The target was the RCK C-terminal domain of putative transport protein NT01EI_3867 from Edwardsiella ictaluri.

Target sequence: RDFDSRNGHSHELLQTMNIMVRNPNLSGLSIQEVPILNSDTIVCSRLKRGDFLMVPLPTTQIESGDLLHLVGQKQELENARLVIGE

Starting minibinder: LPPASPLDIALFKILKIAKNLPITLKDIDEIEKQKKKNKDPNGIRVTFIAGGREYTFDIDLKN

Co-folded model of the target and the binder:
Amino acid sequence: RDFDSRNGHSHELLQTMNIMVRNPNLSGLSIQEVPILNSDTIVCSRLKRGDFLMVPLPTTQIESGDLLHLVGQKQELENARLVIGE
Amino acid sequence: LPPASPLDIALFKILKIAKNLPITLKDIDEIEKQKKKNKDPNGIRVTFIAGGREYTFDIDLKN
Repeated sequence: RDFDSRNGHSHELLQTMNIMVRNPNLSGLSIQEVPILNSDTIVCSRLKRGDFLMVPLPTTQIESGDLLHLVGQKQELENARLVIGE
Repeated sequence: LPPASPLDIALFKILKIAKNLPITLKDIDEIEKQKKKNKDPNGIRVTFIAGGREYTFDIDLKN
């Protein structure tokens, strides 16, 4: 008599991470062109560029130095950090 | 990692459903106002106008 283990409730907690774009190969790409940012497991809820703050669209181009506010589960956010920056 | 705020949970679910909505910071302020009026701490109905169209979402705020 176990809980529905396929549900994964203990791993579904949404968390947040602020990641600065430090991978120069991503500069000029839109969010939808970066696989980890276009997944169903992560949402980029805000993009900060200097003093400018916005809610990005999938077509919004990112640049080195952008600060991305990501929402998702811990492992997905840690994977995004490795690809994008710190 | 810090847990997602109620606002971040709402944005996660809205943007997962409707990725191309041109949500602005003003829309975020409106969502916060509607959340404060909401009597159900586990759910919210959010209405806003984006791109000239009105949208309504029923969002489960449970994390």

All structures, and all judgments of whether a mutation helped, hurt or preserved binding, were computed rather than measured.

## Mutant 1

With Pro2→Tyr, Asn20→Trp, Ile23→Met and Leu25→Ile in place, the binder was predicted to underperform the starting design, which remained the template (the best design so far). Trp20 reached target Pro58 and Thr59, Met23 kept target Val55, and Ile25 added target Met54 to Leu53. However, binder Leu1 and Asp8 lost hydrogen bonds to target Gln15 and His69, respectively, which may have outweighed the extra packing.

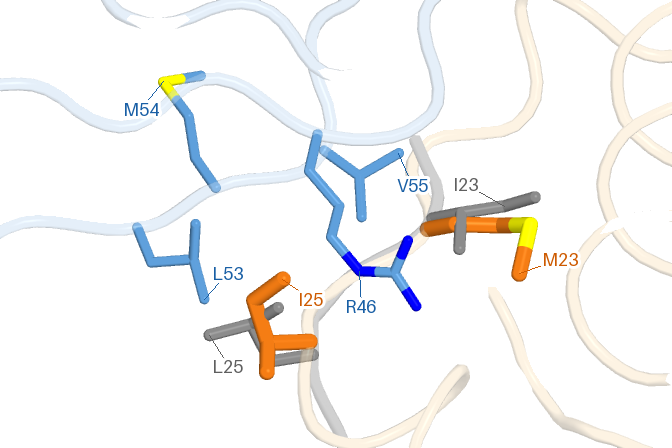
Leu25→Ile and Ile23→Met near target Arg46, Leu53, Met54 and Val55, with old side chains gray, new ones orange and target residues blue. In every panel, a dashed line is a polar contact in that particular model; only those that persist from model to model count as bonds in the text.

## Mutant 2

Relative to the template, Ile23→Leu and Asn63→Gln left the predicted association about the same and were not kept. Both were conservative loop changes. Leu23 still rested against target Val55, and Gln63, one methylene longer than asparagine, preserved the packing with target Leu13 and Leu14 and the hydrogen bond to the latter's backbone.

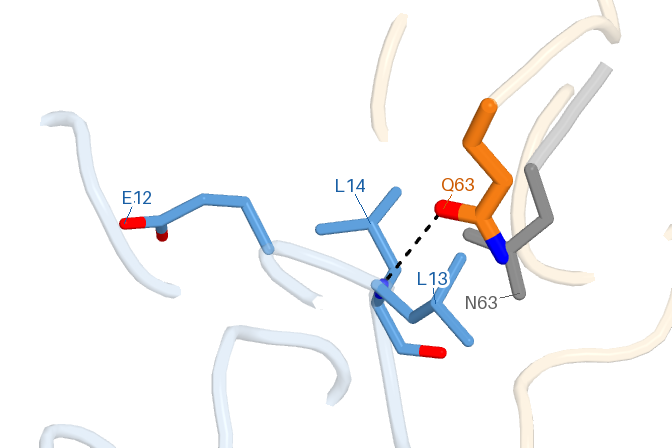
Asn63→Gln beside target Glu12, Leu13 and Leu14.

## Mutant 3

Per the model, Ile23→Leu, Arg53→Lys and Asn63→Gln probably did not alter affinity, so the template stood. The only addition to mutant 2 was Lys53, in the second strand, where neither basic residue engaged the target steadily. Binder Asp8 lost its hydrogen bond to target His69 without evident cost, suggesting that this loss alone did not explain mutant 1.

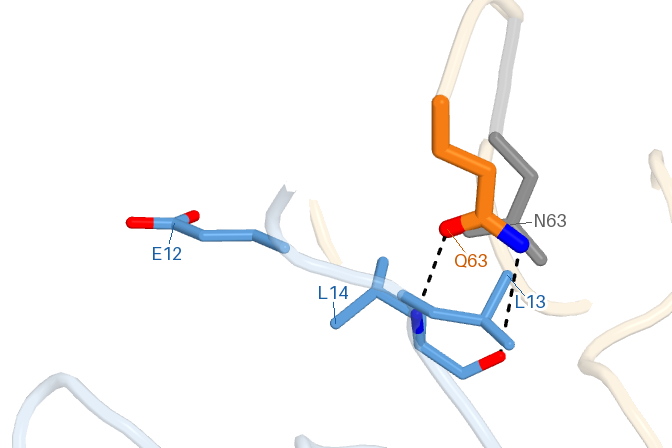
Asn63→Gln with target residues Glu12 through Leu14.

## Mutant 4

With Lys19→Pro, Leu25→Glu and Asn63→Gln, the binder was predicted to outperform the template, and replaced it. In the second helix, Glu25 traded hydrophobic contact with target Leu53 for a salt bridge to target Arg46. Loop residue 19 gave up its salt bridge to target Asp40 and only grazed target Leu57 and Pro58, while binder Lys16 gained hydrogen bonds to the target backbone at Ser39 and Ile42.

Gln63 kept the old contacts and had looked neutral before. The gain therefore probably came from the new charge pair, a proline-stiffened loop, or both.

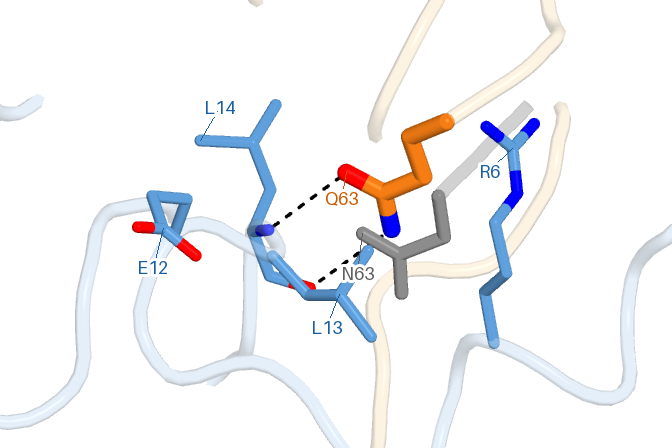
Asn63→Gln near target Arg6, Glu12, Leu13 and Leu14.

## Mutant 5

Relative to the new template, Pro19→Lys, Asn20→Asp and Ile23→Leu greatly weakened the modelled association. Lys19 regained the salt bridge to target Asp40 and bonded to the target backbone at Asn38 and Ser39, but binder Lys16 lost its bonds to target Ser39 and Asp40. The two lysines may have competed for one site. Asp20 also let go of target Pro58, and Leu23 only skimmed target Val55.

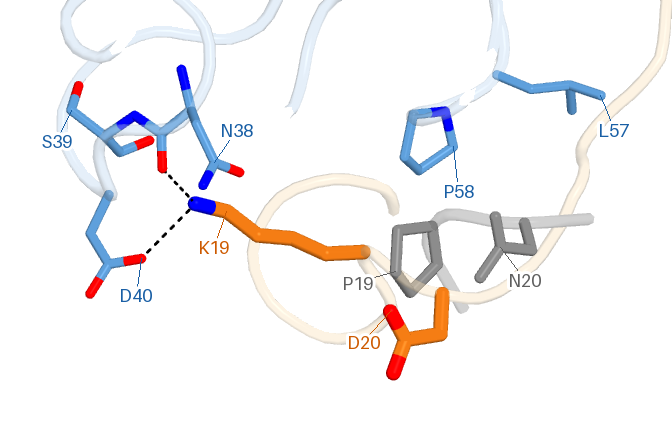
Pro19→Lys and Asn20→Asp near target Asn38, Ser39, Asp40 and Pro58.

## Mutant 6

Per the model, Leu1→His, Ala4→Trp, Lys16→Val and Gln63→Trp probably lowered affinity sharply. In the template, binder Leu1, Ala4 and Gln63 had gripped target residues Leu13 to Gln15, and binder Lys16 had held the target's Asp40 loop. The mutant could not be placed reliably. Two bulky tryptophans might have crowded the interface, but no single mutation could be blamed.

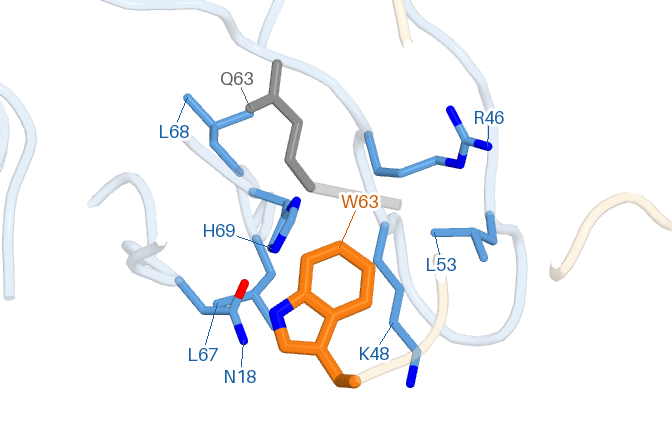
Gln63→Trp, with the old binder laid onto the new pose, near target Arg46, Lys48, Leu53 and His69.

## Mutant 7

With Leu1→Met, Phe12→Tyr, Glu30→Asp and Gln63→Asn, the binder matched the template in predicted binding and was not adopted. Met1 kept leucine's contacts and added target Glu78. In the first helix, Tyr12 stayed against target Leu14, Val43 and Val71, exchanging packing with target Thr41 and Ile42 for a hydrogen bond to the Thr41 backbone, possibly an even trade. Position 30 remained off the interface, and Asn63 behaved like glutamine.

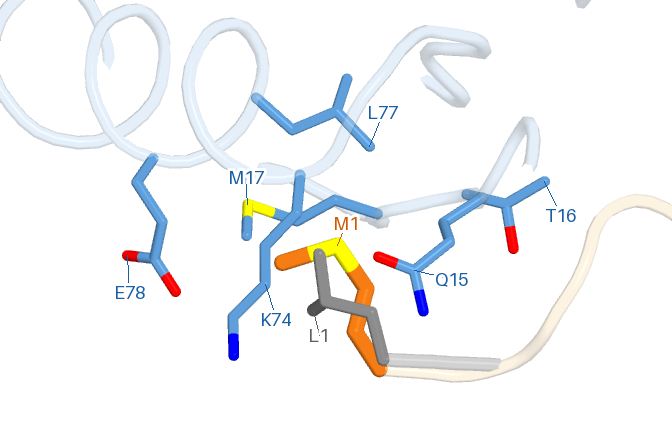
Leu1→Met among target Gln15, Met17, Lys74, Leu77 and Glu78.

## Mutant 8

Relative to the template, Pro19→Lys, Ile23→Leu and Asn42→Asp weakened the computed association. As in mutant 5, Lys19 engaged target Asn38 to Asp40, binder Lys16 lost its bond to target Ser39, and Leu23 loosened from target Val55. Position 42 made no lasting contact either way. The repeat suggested that proline suited this loop better, despite lysine's richer contacts.

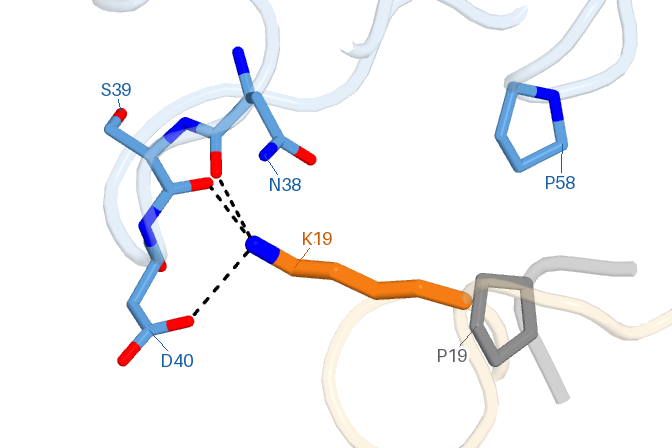
Pro19→Lys beside target Asn38, Ser39, Asp40 and Pro58.

## Mutant 9

Per the model, Ile23→Leu and Ile28→Val probably lowered affinity. Leu23 kept target Val55, and the smaller Val28, in the second helix, brushed target Arg46 and Val55 just as isoleucine had. Binder Lys16 lost its bond to target Ile42 but gained a salt bridge to target Asp40, so the contacts offered no clear explanation.

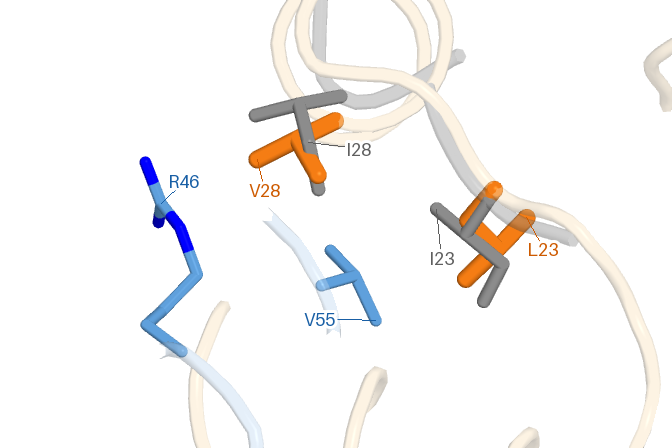
Ile28→Val and Ile23→Leu near target Arg46 and Val55.

## Mutant 10

With Lys16→Tyr and Asn20→Val in place, the binder was predicted to fall far below the template. No dependable binding arrangement emerged. Lys16, in the first helix, had donated hydrogen bonds to the target backbone at Ser39, Asp40 and Ile42, and Asn20 had leaned on target Pro58. A rigid aromatic ring may have fitted poorly in place of flexible lysine, though the mutations were not separated.

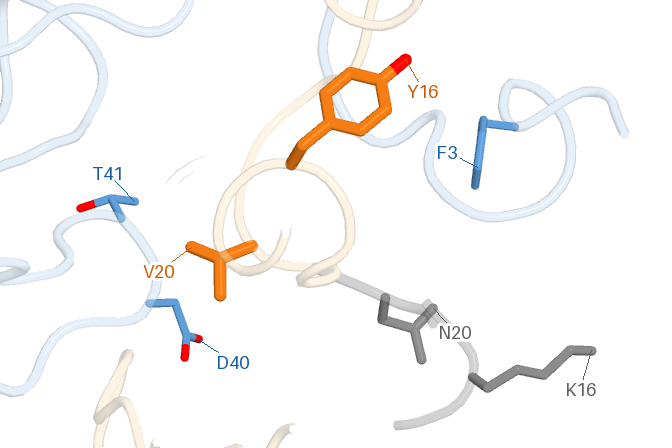
Lys16→Tyr and Asn20→Val, with the old binder laid onto the new pose, near target Phe3, Asp40 and Thr41.

## Mutant 11

Relative to the template, Ile28→Val and Lys62→Arg slightly weakened the predicted association. Val28 settled against target Arg46, which isoleucine had only grazed, while loop residue 62 stayed out of steady contact. Packing increased elsewhere too, leaving the small decline unexplained.

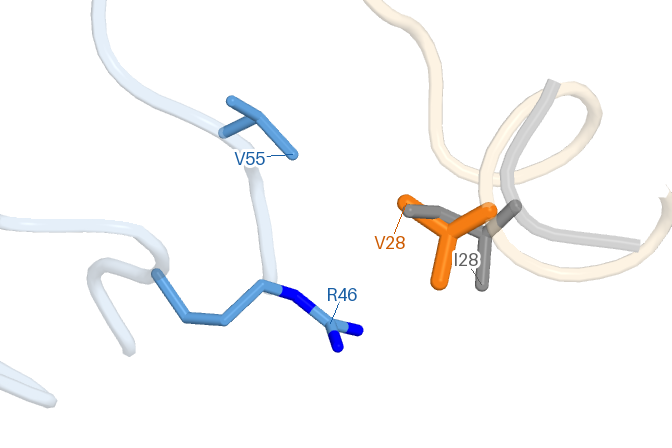
Ile28→Val beside target Arg46 and Val55.

## Mutant 12

Per the model, Ile23→Leu, Ile28→Val, Lys35→Leu and Tyr55→Gln probably boosted affinity, and this mutant became the template. Positions 23 and 28 kept their contacts. Binder Leu15 gained target Ser45 and Val55, and binder Glu25 gained target Leu53, but mutant 11 had shown those gains too.

The useful comparison was mutant 9, which lacked only Leu35 (second helix) and Gln55 (second strand). That pair apparently turned a loss into a gain without steadily touching the target, perhaps by influencing the binder's own fold.

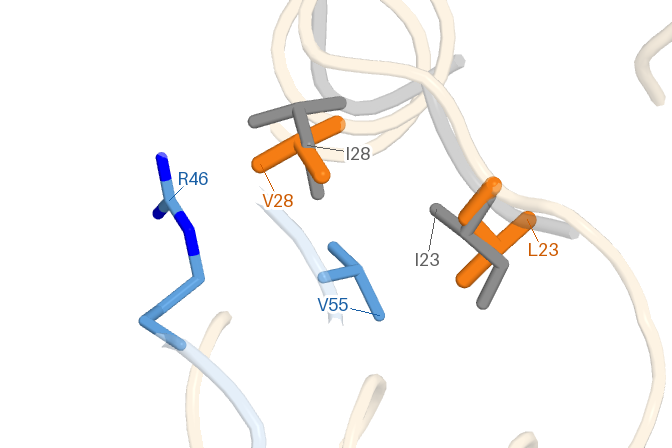
Ile28→Val and Ile23→Leu with target Arg46 and Val55.

## Mutant 13

With Ala4→Val and Lys16→Val, the binder was predicted to match the template, which was retained. In the N-terminal loop, Val4 lost alanine's backbone hydrogen bond with target Leu14 but added packing against target Thr16. Val16 lost lysine's bond to target Asp40 and scarcely reached that residue or target Val43. Either the new packing compensated, or lysine was less essential than mutants 6 and 10 had implied.

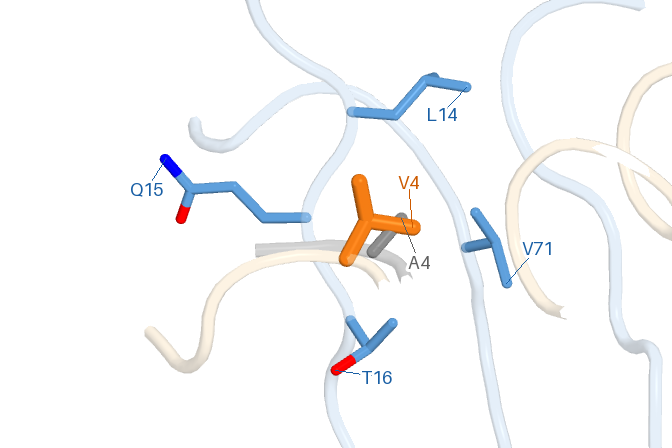
Ala4→Val near target Leu14, Gln15, Thr16 and Val71.

## Mutant 14

Relative to the template, Ile17→Lys and Lys62→Arg slightly strengthened the modelled association, and both were carried forward. Neither position held the target before or after, and binder Asn20 loosened from target Pro58, so the contacts did not explain the gain. Lysine favors helices more than isoleucine does, which might have helped the first helix.

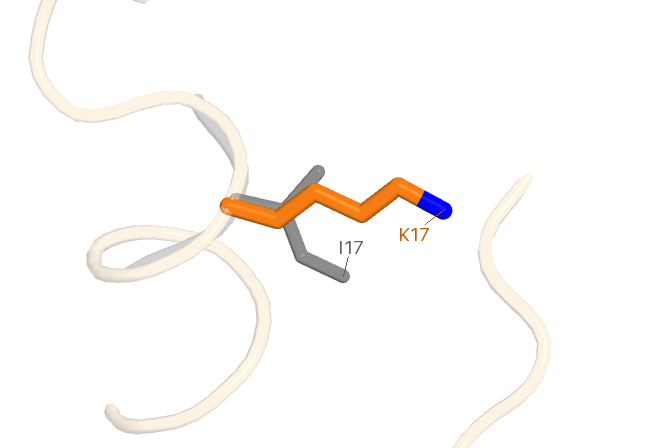
Ile17→Lys, with no target residue close enough to draw.

## Mutant 15

Per the model, Leu1→Met, Asn20→Asp and Gln63→Asn probably left affinity unchanged, and none was kept. Met1 again added target Glu78, and Asn63 preserved the hold on target Leu13 and Leu14. Asp20, like asparagine in this template, only skimmed target Leu57 and Pro58, suggesting that any cost it carried in mutant 5 depended on context.

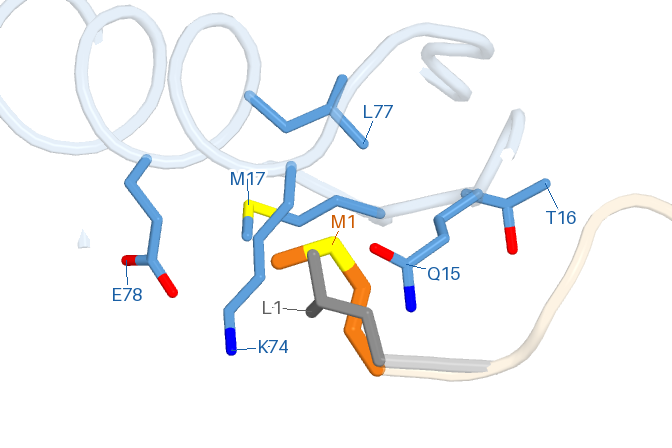
Leu1→Met beside target Gln15, Met17, Lys74, Leu77 and Glu78.

## Mutant 16

With Ala18→Phe, Glu25→Ile and Ile49→Lys, the binder was predicted to underperform the template. Ile25 lay against target Leu53 and Met54 but could not keep the salt bridge to target Arg46, which paired with binder Asp8 instead. Binder Leu15 also lost target Ser45 and Val55. This fitted a preference for glutamate at 25, although positions 18 and 49, both off the interface, could have affected the fold.

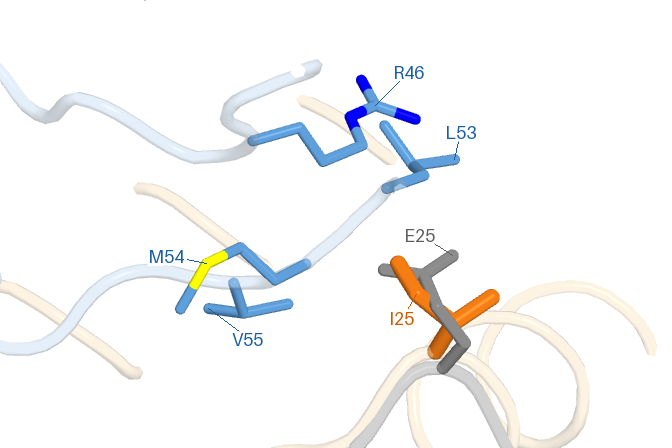
Glu25→Ile near target Arg46, Leu53, Met54 and Val55.

## Mutant 17

Relative to the template, Glu32→Asp, Lys37→Glu and Gly51→Ala did not noticeably alter the computed association and were left out. None of these positions contacted the target consistently. Binder Glu25 lost its salt bridge to target Arg46, while binder Asn20 and Gln63 gained contacts with target Pro58 and His9, respectively, so the bridge appeared replaceable.

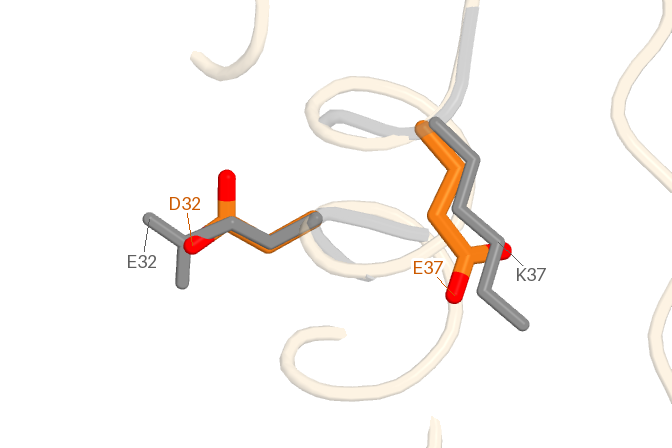
Glu32→Asp and Lys37→Glu, with no target residue near enough to show.

## Mutant 18

Per the model, Lys16→Ile and Leu23→Tyr probably lowered affinity. Ile16 still touched target Asp40 and Val43, but its side chain could not hydrogen-bond to the target backbone. Tyr23 kept target Val55, while binder Leu15 lost it. Since Val16 had been tolerated in mutant 13, the bulkier residue at 23 may have shared the blame.

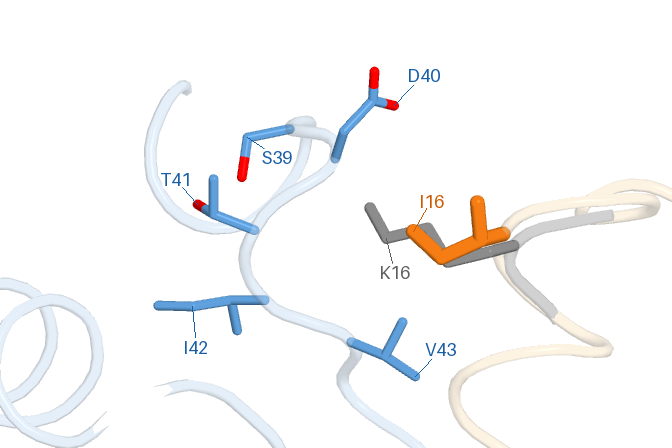
Lys16→Ile beside target residues Ser39 through Val43.

## What the predictions favored

The best design was mutant 14, with a confidently modelled interface and far better predicted binding than the start. It carried Ile17→Lys, Lys19→Pro, Ile23→Leu, Leu25→Glu, Ile28→Val, Lys35→Leu, Tyr55→Gln, Lys62→Arg and Asn63→Gln.

Final sequence: LPPASPLDIALFKILKKAPNLPLTEKDVDEIEKQLKKNKDPNGIRVTFIAGGREQTFDIDLRQ

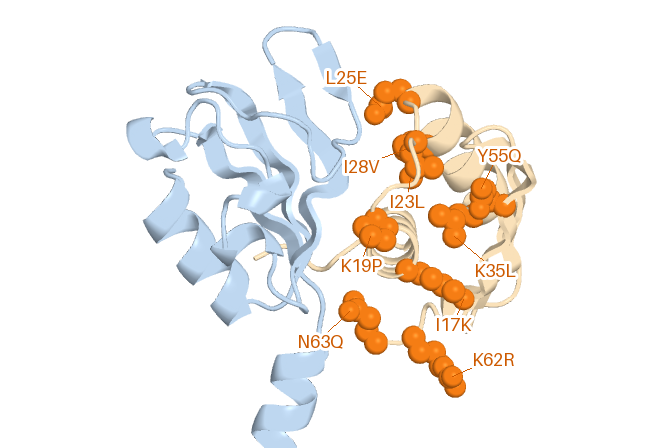
The final complex, with the target pale blue, the binder pale orange and side chains that differ from the start as orange spheres.

The binder's first helix carried the modelled interface. Its aromatic Phe12 lay across target Leu14, Thr41 to Val43 and Val71, and tyrosine appeared acceptable there. Binder Leu11 and Leu15 together covered target Val43, Ser45 and Val55, and binder Asp8 bonded to target His69, though those three binder positions were never varied. The binder's termini held target Leu13 to Met17, accepting leucine or methionine at 1 and either amide side chain at 63.

Around that core, the predictions favored proline at 19, glutamate at 25 facing target Arg46, a medium aliphatic residue at 23 against target Val55 and, less strictly, lysine at 16 to bond with the target backbone around Asp40. They also favored Leu35 and Gln55 as a pair, away from the interface. They disfavored designs that returned lysine to 19, put isoleucine at 25 or introduced large aromatics at 4, 16, 20, 23 or 63, although each of those changes was only seen alongside other mutations.